Designing a minibinder against CmtR

The target is the HTH-type transcriptional regulator CmtR from Actinomycetes.

Target sequence: MDLAILGDPTRRAIFERLARRPSSVGELAESLPITRQAVSQHLRVLRDGGLVVATAQGTRRIYRINPEGLAAIQAYFQQIWDEALTAFQKAADAAATDPGQEHRT

Starting binder: NRAENLSKEMKEMFRKMFDEVEDMFSSLLKILKAIRDDGDEEQRQQLIRQTETALRQIDEAKKALD

The predicted pose of the binder on its target:
């Protein structure tokens, strides 16, 4: 899973709006200050990344949050946190066992 | 307590790292709570609980940095 997907603030705004209500490209473009073409490109990135799914409703494509995509995001954020906490604990332990280097001069 | 021997520069580095991870989990929690679709409610609640637990752990780690 590519987490750079939610680094773009506009793409994140689209994602957050879809969390509130499944929407078509047109509905998203009406509610955001971007073009339909831009919305479509952001939705493609979100869909390719597994964060949204699309279904047909008549002549429109309706996008919605993919629940399995959210679980994958949570798991990846958990991995990042686990690594950060481990690095923190390791650094704190090292500083406690060799305080002469940390105390100045 | 644990972090008392870390240099000032290392404390600043870890604070920035924790802030970024906190922002990631906070954004995810906002999304999870905003969902109004008929999905797997049990899974959604599990993700909410896991995310809230991570945020509490981050908050405690930040307190260790003063």
């Amino acid at each position: 899973m590519d987490l750079a997907i939610l680094g773009d603030p506009t793409r994140r705004a689209i994602f957050e709006r879809l969390a509130r209500r499944p929407s078509s490209v047109g509905e998203l473009a009406e509610s955001l200050p971007i073009t339909r073409q831009a919305v479509s490109q952001h939705l493609r990135v979100l869909r390719d990344g597994g964060l949204v799914v699309a279904t047909a409703q008549g002549t429109r494509r309706i996008y919605r949050i993919n629940p399995e995509g959210l679980a994958a995001i949570q798991a990846y954020f958990q991995q990042i946190w686990d690594e950060a906490l481990t690095a923190f604990q390791k650094a704190a332990d090292a500083a406690a066992t060799d305080p002469g280097q940390e105390h100045r001069t | 307590n644990r972090a008392e021997n870390l240099s000032k520069e290392m404390k600043e580095m870890f604070r920035k790292m924790f802030d970024e991870v906190e922002d990631m989990f906070s954004s995810l929690l906002k999304i999870l709570k905003a969902i109004r679709d008929d999905g797997d409610e049990e899974q959604r609640q599990q993700l909410i609980r896991q995310t809230e637990t991570a945020l509490r752990q981050i908050d405690e780690a930040k307190k260790a940095l003063d």

Every structure and binding outcome here was computed, and none was measured.

1. The first design combined Arg2→Tyr, Leu28→Lys and Ala61→Val. Arg2 grazed target Ala92, Leu28 lay against Ile73, Gln74 and Phe77, and Ala61 against Trp81. Relative to the starting binder, the set was predicted to be detrimental to binding and was dropped. Tyr2 hydrogen-bonded to target Gln89 and Asp93, Lys28 to Gln74, and Val61 contacted Phe88. A charge on a largely nonpolar patch may have been costly, though no replacement was isolated.

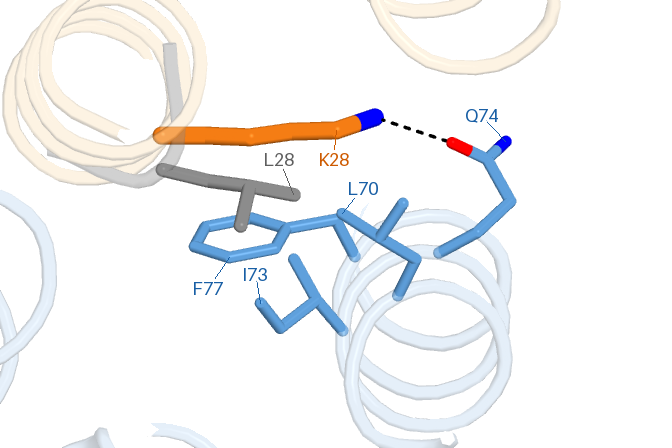
Leu28→Lys beside target Leu70, Ile73, Gln74 and Phe77, with the old side chain gray, the new one orange and target residues blue. Only one of the repeated predictions is pictured each time, with dashes for its possible hydrogen bonds; some don't hold up in repeat predictions, and the text doesn't count them.

2. Next came Leu28→Phe and Ala34→Val in the first helix, where Leu28 met target Ile73, Gln74 and Phe77, and Ala34 skimmed Ala19 and Arg20. The predicted interaction was preserved, and the starting binder remained the running best. Phe28 extended to target Leu70, while Val34 stayed peripheral. The patch apparently accommodated a nonpolar ring without rewarding it.

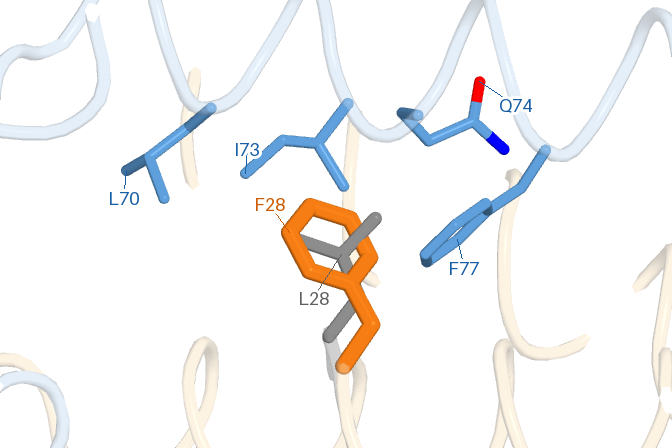
Leu28→Phe with target Leu70, Ile73, Gln74 and Phe77.

3. Gln43→Leu replaced a second-helix residue that only brushed target Pro67 and Ala71. For predicted binding it was beneficial, and this became the running best. Leu43 settled against both residues, and binder Asp37 reached target Pro22. Proline and alanine offer nonpolar surfaces, which probably suited leucine better than an amide.

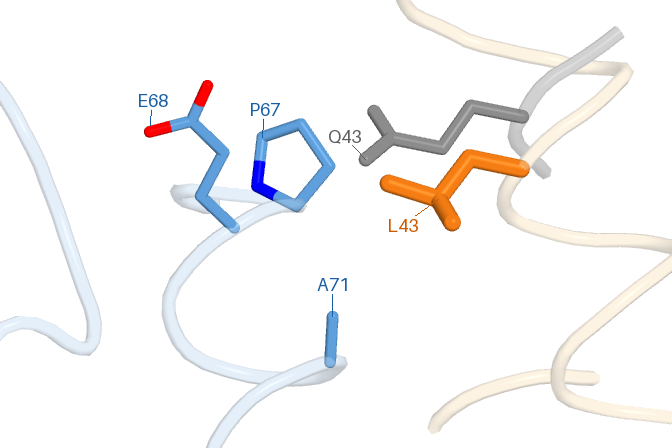
Gln43→Leu with target Pro67, Glu68 and Ala71.

4. Ile31→Val was paired with Leu43→Tyr. Ile31 had rested on target Phe15 and Leu70, and Leu43 on Pro67 and Ala71. The variant was predicted to bind more loosely and was set aside. Val31 traded Leu70 for Ala19, Tyr43 lost Pro67, and binder Asp37 lost its salt bridge to target Arg64. Either replacement could have spoiled the fit.

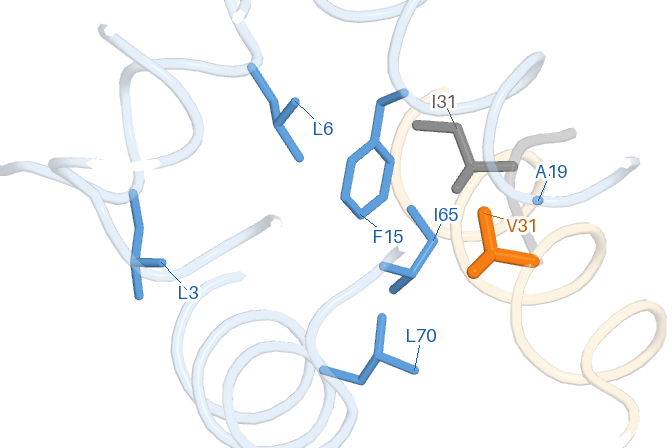
Ile31→Val among target Leu3, Leu6, Phe15, Ala19, Ile65 and Leu70.

5. This design introduced Asp38→Gln in the connecting loop, with Arg44→Ile and Ala54→Pro in the second helix. Asp38 and Arg44 had no stable target contacts, and Ala54 grazed Gln78 and Trp81. The modelled binder was better able to bind, and all three were carried forward. Gln38 hydrogen-bonded to the backbone of target Ala19 and touched Pro22, Ile44 met Pro67, and Pro54 met Trp81. Together these presumably outweighed the loss of binder Asp37's salt bridge to Arg64.

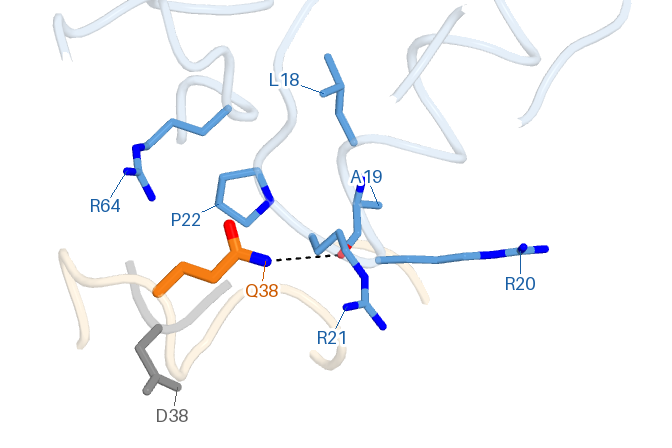
Asp38→Gln near target Leu18, Ala19, Arg20, Arg21, Pro22 and Arg64.

6. Met24→Leu altered a first-helix residue lying on target Phe77 and Ile80. It was predicted to be neutral relative to the running best and was not kept. Leu24 held Phe77 but lost Ile80, suggesting that the latter contact mattered little.

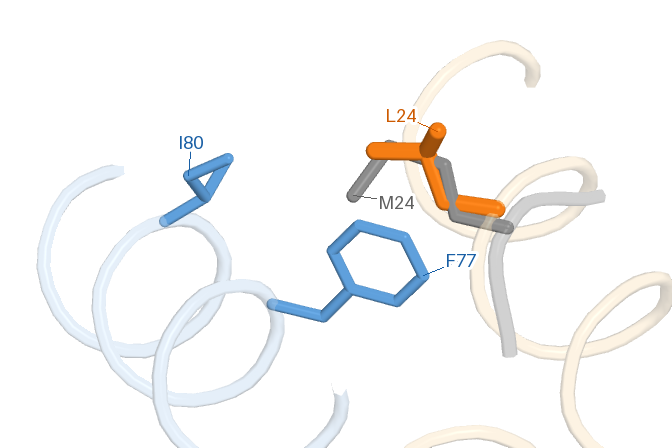
Met24→Leu with target Phe77 and Ile80.

7. Gln50→Glu added a charge to the second helix, at a residue whose backbone hydrogen-bonded to target Gln74. The computed interaction held as in the running best, and Gln50 stayed. The bond survived, as one might expect when the main chain makes it.

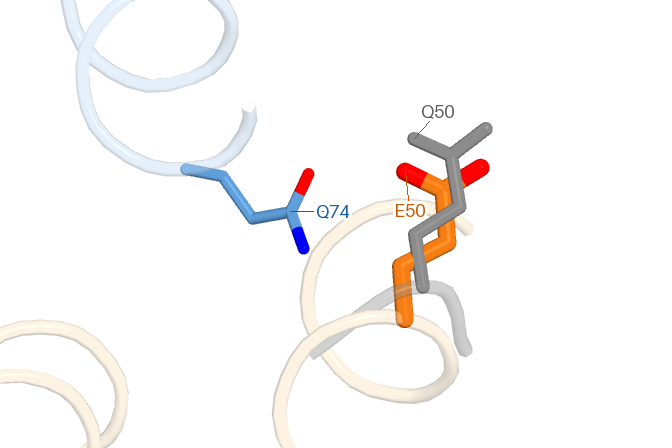
Gln50→Glu beside target Gln74.

8. Ala34→Ser placed a hydroxyl where the binder just skimmed target Ala19. For predicted binding it was neutral, and it was not adopted. Ser34 made equally little contact, so this position seemed too peripheral for a small change to register.

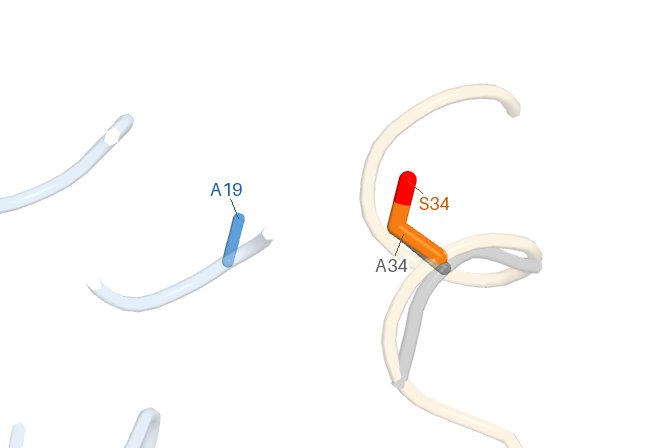
Ala34→Ser beside target Ala19.

9. Met24→Gly removed the side chain that covered target Phe77 and Ile80. The variant was predicted to bind as before, and the running best stood. Gly24 scarcely reached Phe77, and binder Leu28 lost that ring too, while binder Phe25 gained target Gln78. As with leucine, the methionine appeared dispensable despite its contacts.

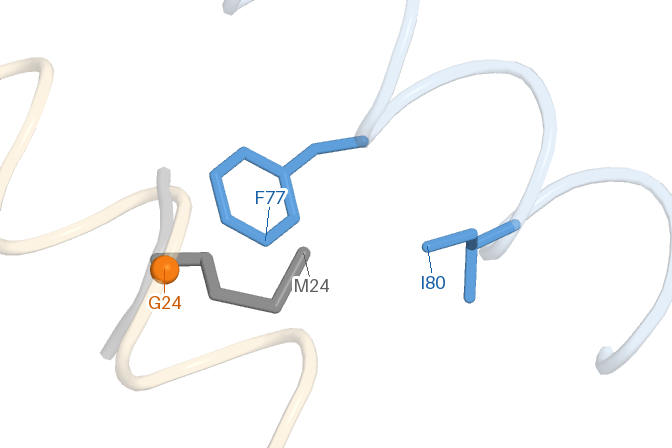
Met24→Gly with target Phe77 and Ile80.

10. Leu28→Tyr changed the residue now seated among target Leu70, Ile73, Gln74 and Phe77. It left the modelled binder far less able to bind and was rejected. Tyr28 kept those partners and hydrogen-bonded to the Leu70 backbone, but binder Ile31, Gln38 and Asp40 lost their packing on target Leu70, Pro22 and Pro67, respectively. Since phenylalanine had been tolerated in an earlier background, the hydroxyl was the likely culprit, perhaps hard to bury without displacing its neighbours.

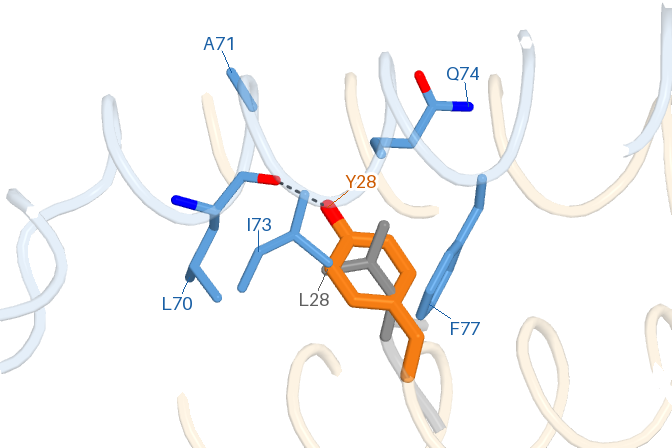
Leu28→Tyr with target Leu70, Ala71, Ile73, Gln74 and Phe77.

11. Phe14→Met and Leu28→Ala were made together in the first helix. Phe14 spanned target Ala87, Phe88 and Ala91, and Leu28 covered Leu70, Ile73, Gln74 and Phe77. The pair was predicted to be detrimental relative to the running best and was discarded. Met14 retained only Phe88, and Ala28 had no lasting contact. Thinner nonpolar packing at either site, or both, could account for this.

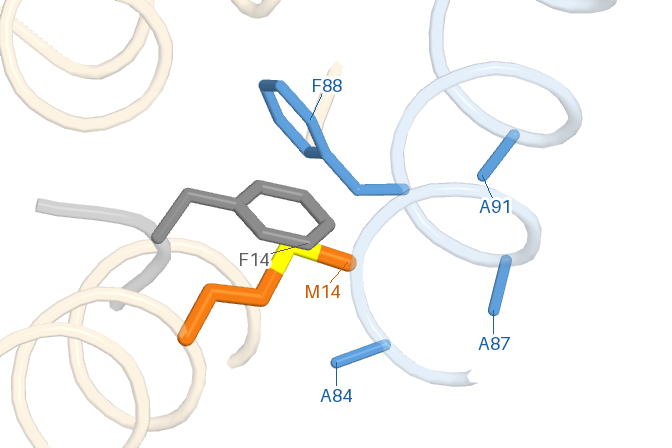
Phe14→Met with target Ala84, Ala87, Phe88 and Ala91.

12. Ile58→Gln put a polar side chain at a second-helix position touching target Trp81. The predicted interaction was preserved, and the running best was unchanged. Gln58 still lay against the indole, probably because glutamine's methylenes could supply some of the same surface.

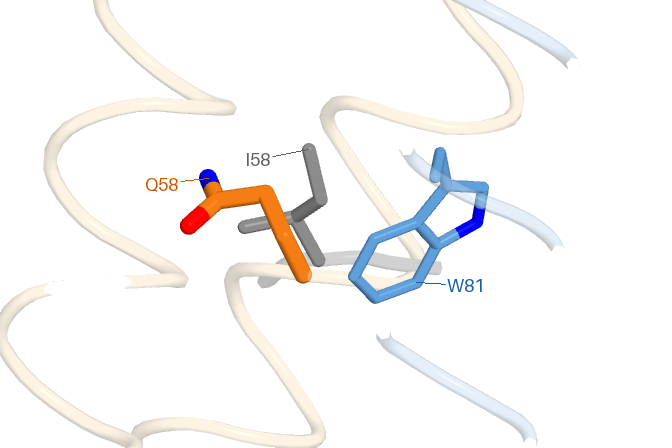
Ile58→Gln beside target Trp81.

13. This design carried Leu6→Tyr, Phe18→Leu and Thr51→Tyr. Leu6, in the N-terminal loop, contacted target Phe88, Ala91 and Ala92; Phe18 bridged Trp81 and Phe88; and Thr51 grazed Gln74. For computed binding the combination was detrimental, and it was dropped. The binder shifted on the target, leaving Tyr6 on Ala95 and Leu18 on Trp81 alone, while Tyr51 hydrogen-bonded to the Leu70 backbone. Uncovering target Phe88 plausibly contributed, though the shift obscured individual effects.

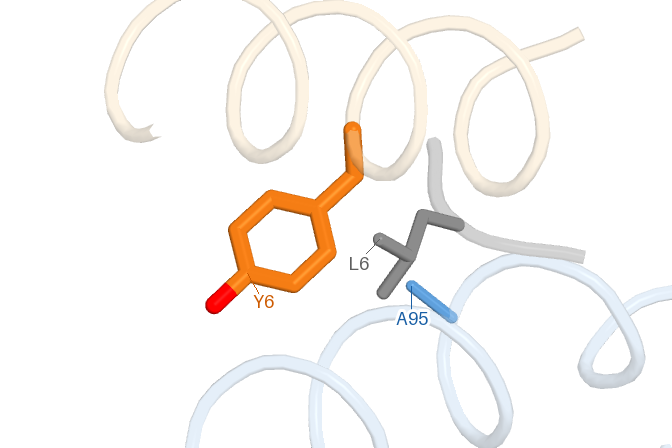
Leu6→Tyr near target Ala95, with the old binder superimposed on the new pose.

14. Ala3→Ser, Met24→Phe and Ile44→Ala followed. Ala3 touched target Phe88, Met24 touched Phe77 and Ile80, and Ile44 touched Pro67. The variant was expected to bind more loosely and was not retained. Ser3 kept its contact, Phe24 held only Phe77, and Ala44 lost Pro67. Binder Leu28 also left Phe77, but that had happened harmlessly with Gly24, so the contacts singled out no cause.

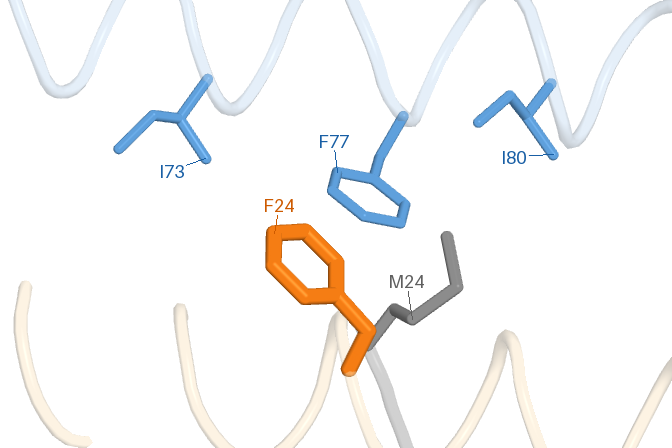
Met24→Phe with target Ile73, Phe77 and Ile80.

15. Met17→Trp and Ile35→Gly in the first helix accompanied Asp40→Phe in the connecting loop. Met17 lay on target Ala84, Ile35 on Ala19 and Ile65, and Asp40 on Pro67. The binder was predicted to be less able to bind, and none was kept. Trp17 spread to target Glu83 and Ala87, and Phe40 stayed on Pro67, but Gly35 nearly lost both partners. Glycine may have left a gap or loosened the helix, although its effect was not separated from the others.

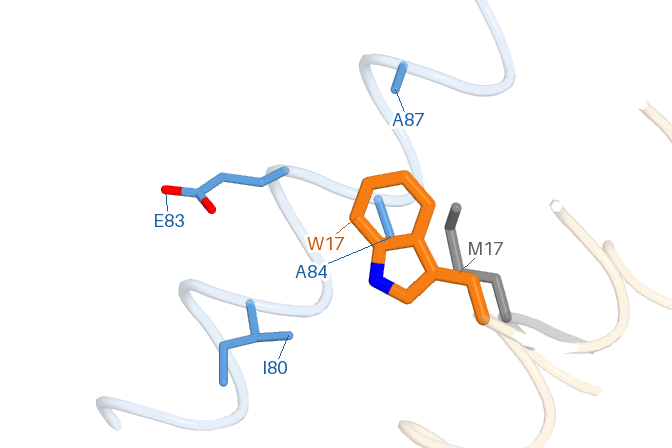
Met17→Trp with target Ile80, Glu83, Ala84 and Ala87.

16. The next replacements were Leu32→Ile, Ala34→Gly and Ala61→Met. Leu32 rested on target Leu70, Ala34 skimmed Ala19, and Ala61 by now only brushed Trp81 and Phe88. The set was predicted to be neutral relative to the running best, which stayed. Ile32 and Gly34 behaved like their predecessors, while Met61 reached target Trp81, Leu85 and Phe88. That gain may have been offset by binder Leu65 leaving Phe88 and Leu28 leaving Leu70.

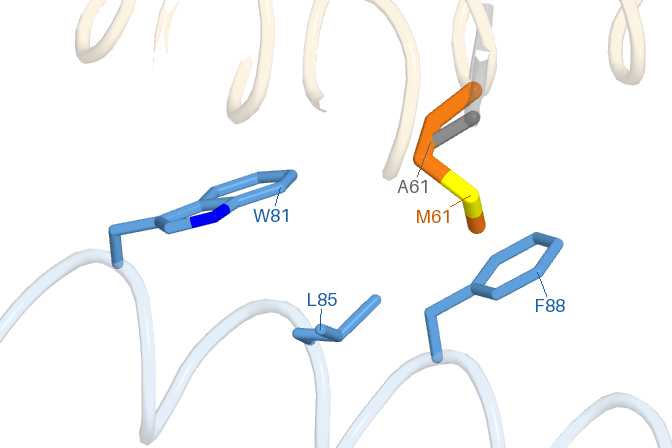
Ala61→Met with target Trp81, Leu85 and Phe88.

17. Leu6→Phe, Leu47→Phe and Gln50→Glu were combined. Leu6 contacted target Phe88, Ala91 and Ala92, Leu47 sat on Leu70 and Ala71, and the Gln50 backbone bonded to Gln74. The modelled interaction was undermined, and the design was dropped. Phe6 added target Ala95, Phe47 lost Leu70 and took over the Gln74 bond, and binder Asp40 and Leu43 left Pro67. Since Gln50→Glu alone had been neutral, suspicion fell on the larger rings.

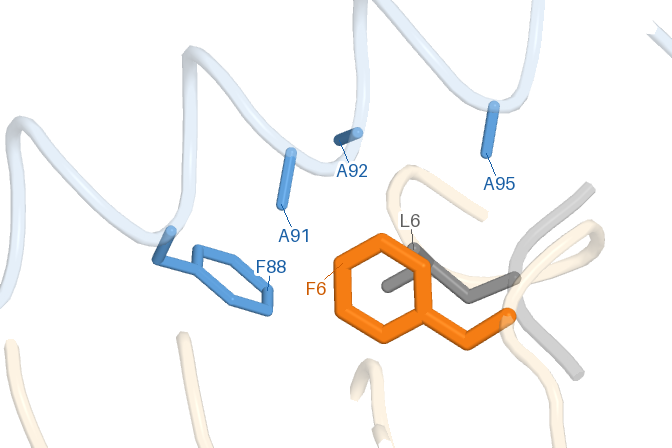
Leu6→Phe with target Phe88, Ala91, Ala92 and Ala95.

18. Leu47→Ala shortened the second-helix side chain resting on target Leu70 and Ala71. It was detrimental to predicted binding, so leucine stayed. Ala47 merely grazed target Gln74, and binder Leu28 also lost Leu70. Alanine and the earlier phenylalanine both failed to hold Leu70, suggesting that leucine's shape suited this spot.

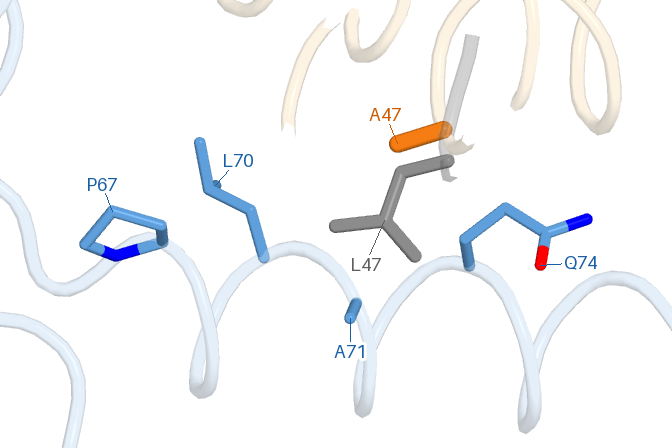
Leu47→Ala with target Pro67, Leu70, Ala71 and Gln74.

19. Ser27→Tyr and Ile35→Val both fell in the first helix. Ser27 had no stable target contact, while Ile35 lay on Ala19 and Ile65. The variant was predicted to bind more tightly and became the running best. Tyr27 lay against target Arg12 and Glu16 and hydrogen-bonded to Glu16, while Val35 kept both partners. Binder Gln38 gained a bond to the target Leu18 backbone, although Ile44 left Pro67 and Leu28 left Leu70. A ring with a hydroxyl plausibly suited these long, charged side chains, but the tyrosine was never tested alone.

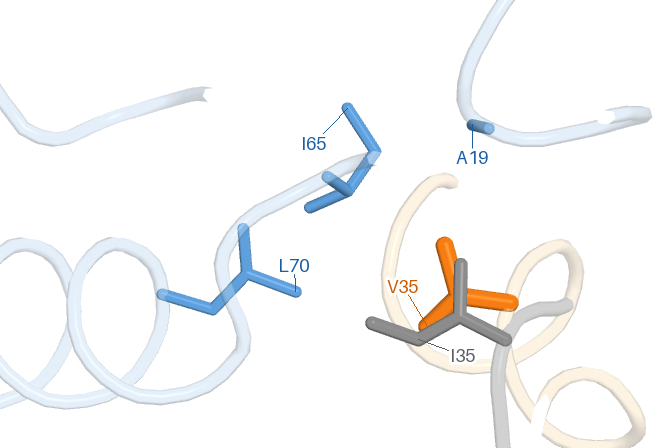
Ile35→Val with target Ala19, Ile65 and Leu70.

That last design was the best overall, carrying Ser27→Tyr, Ile35→Val, Asp38→Gln, Gln43→Leu, Arg44→Ile and Ala54→Pro. Its interface was confidently modelled, and it was predicted to bind far better than the starting binder.

Final binder: NRAENLSKEMKEMFRKMFDEVEDMFSYLLKILKAVRDQGDEELIQQLIRQTETPLRQIDEAKKALD

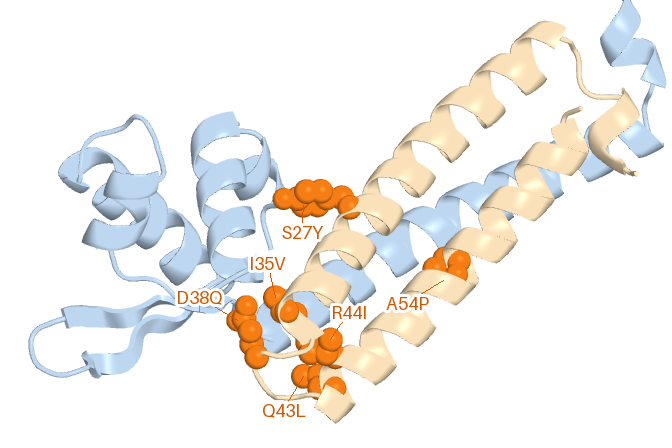
The final complex, with the target pale blue, the binder pale orange and side chains that differ from the start as orange spheres.

Against CmtR, the predictions favored nonpolar coverage of the helical face from target Leu70 to Ala92. Binder Leu6, Phe14 and Phe18 surrounded target Phe88, while Phe18, Val21, Phe25 and Pro54 lay on Trp81, though none was varied alone. The clearest preferences were for leucine at binder 43, against target Pro67; leucine at 47, against Leu70 and Ala71; and leucine or possibly phenylalanine at 28, against Ile73 and Phe77.

Around that core, the favored designs had tyrosine at binder 27 facing target Arg12 and Glu16, a branched aliphatic residue at 35 on Ala19 and Ile65, and glutamine at 38 bonding to the target backbone, each supported only in combination. Binder positions 24, 34, 50 and 58 each tolerated replacements.

The predictions argued most strongly against tyrosine at binder 28, and plainly against alanine at 47. Lysine or alanine at 28, glycine at 35, smaller residues at 14 or 18, and rings at 6, 43 or 47 appeared only in combinations predicted to bind worse, and so warrant caution. An added hydrogen bond or a bulkier side chain was not in itself enough to improve predicted binding.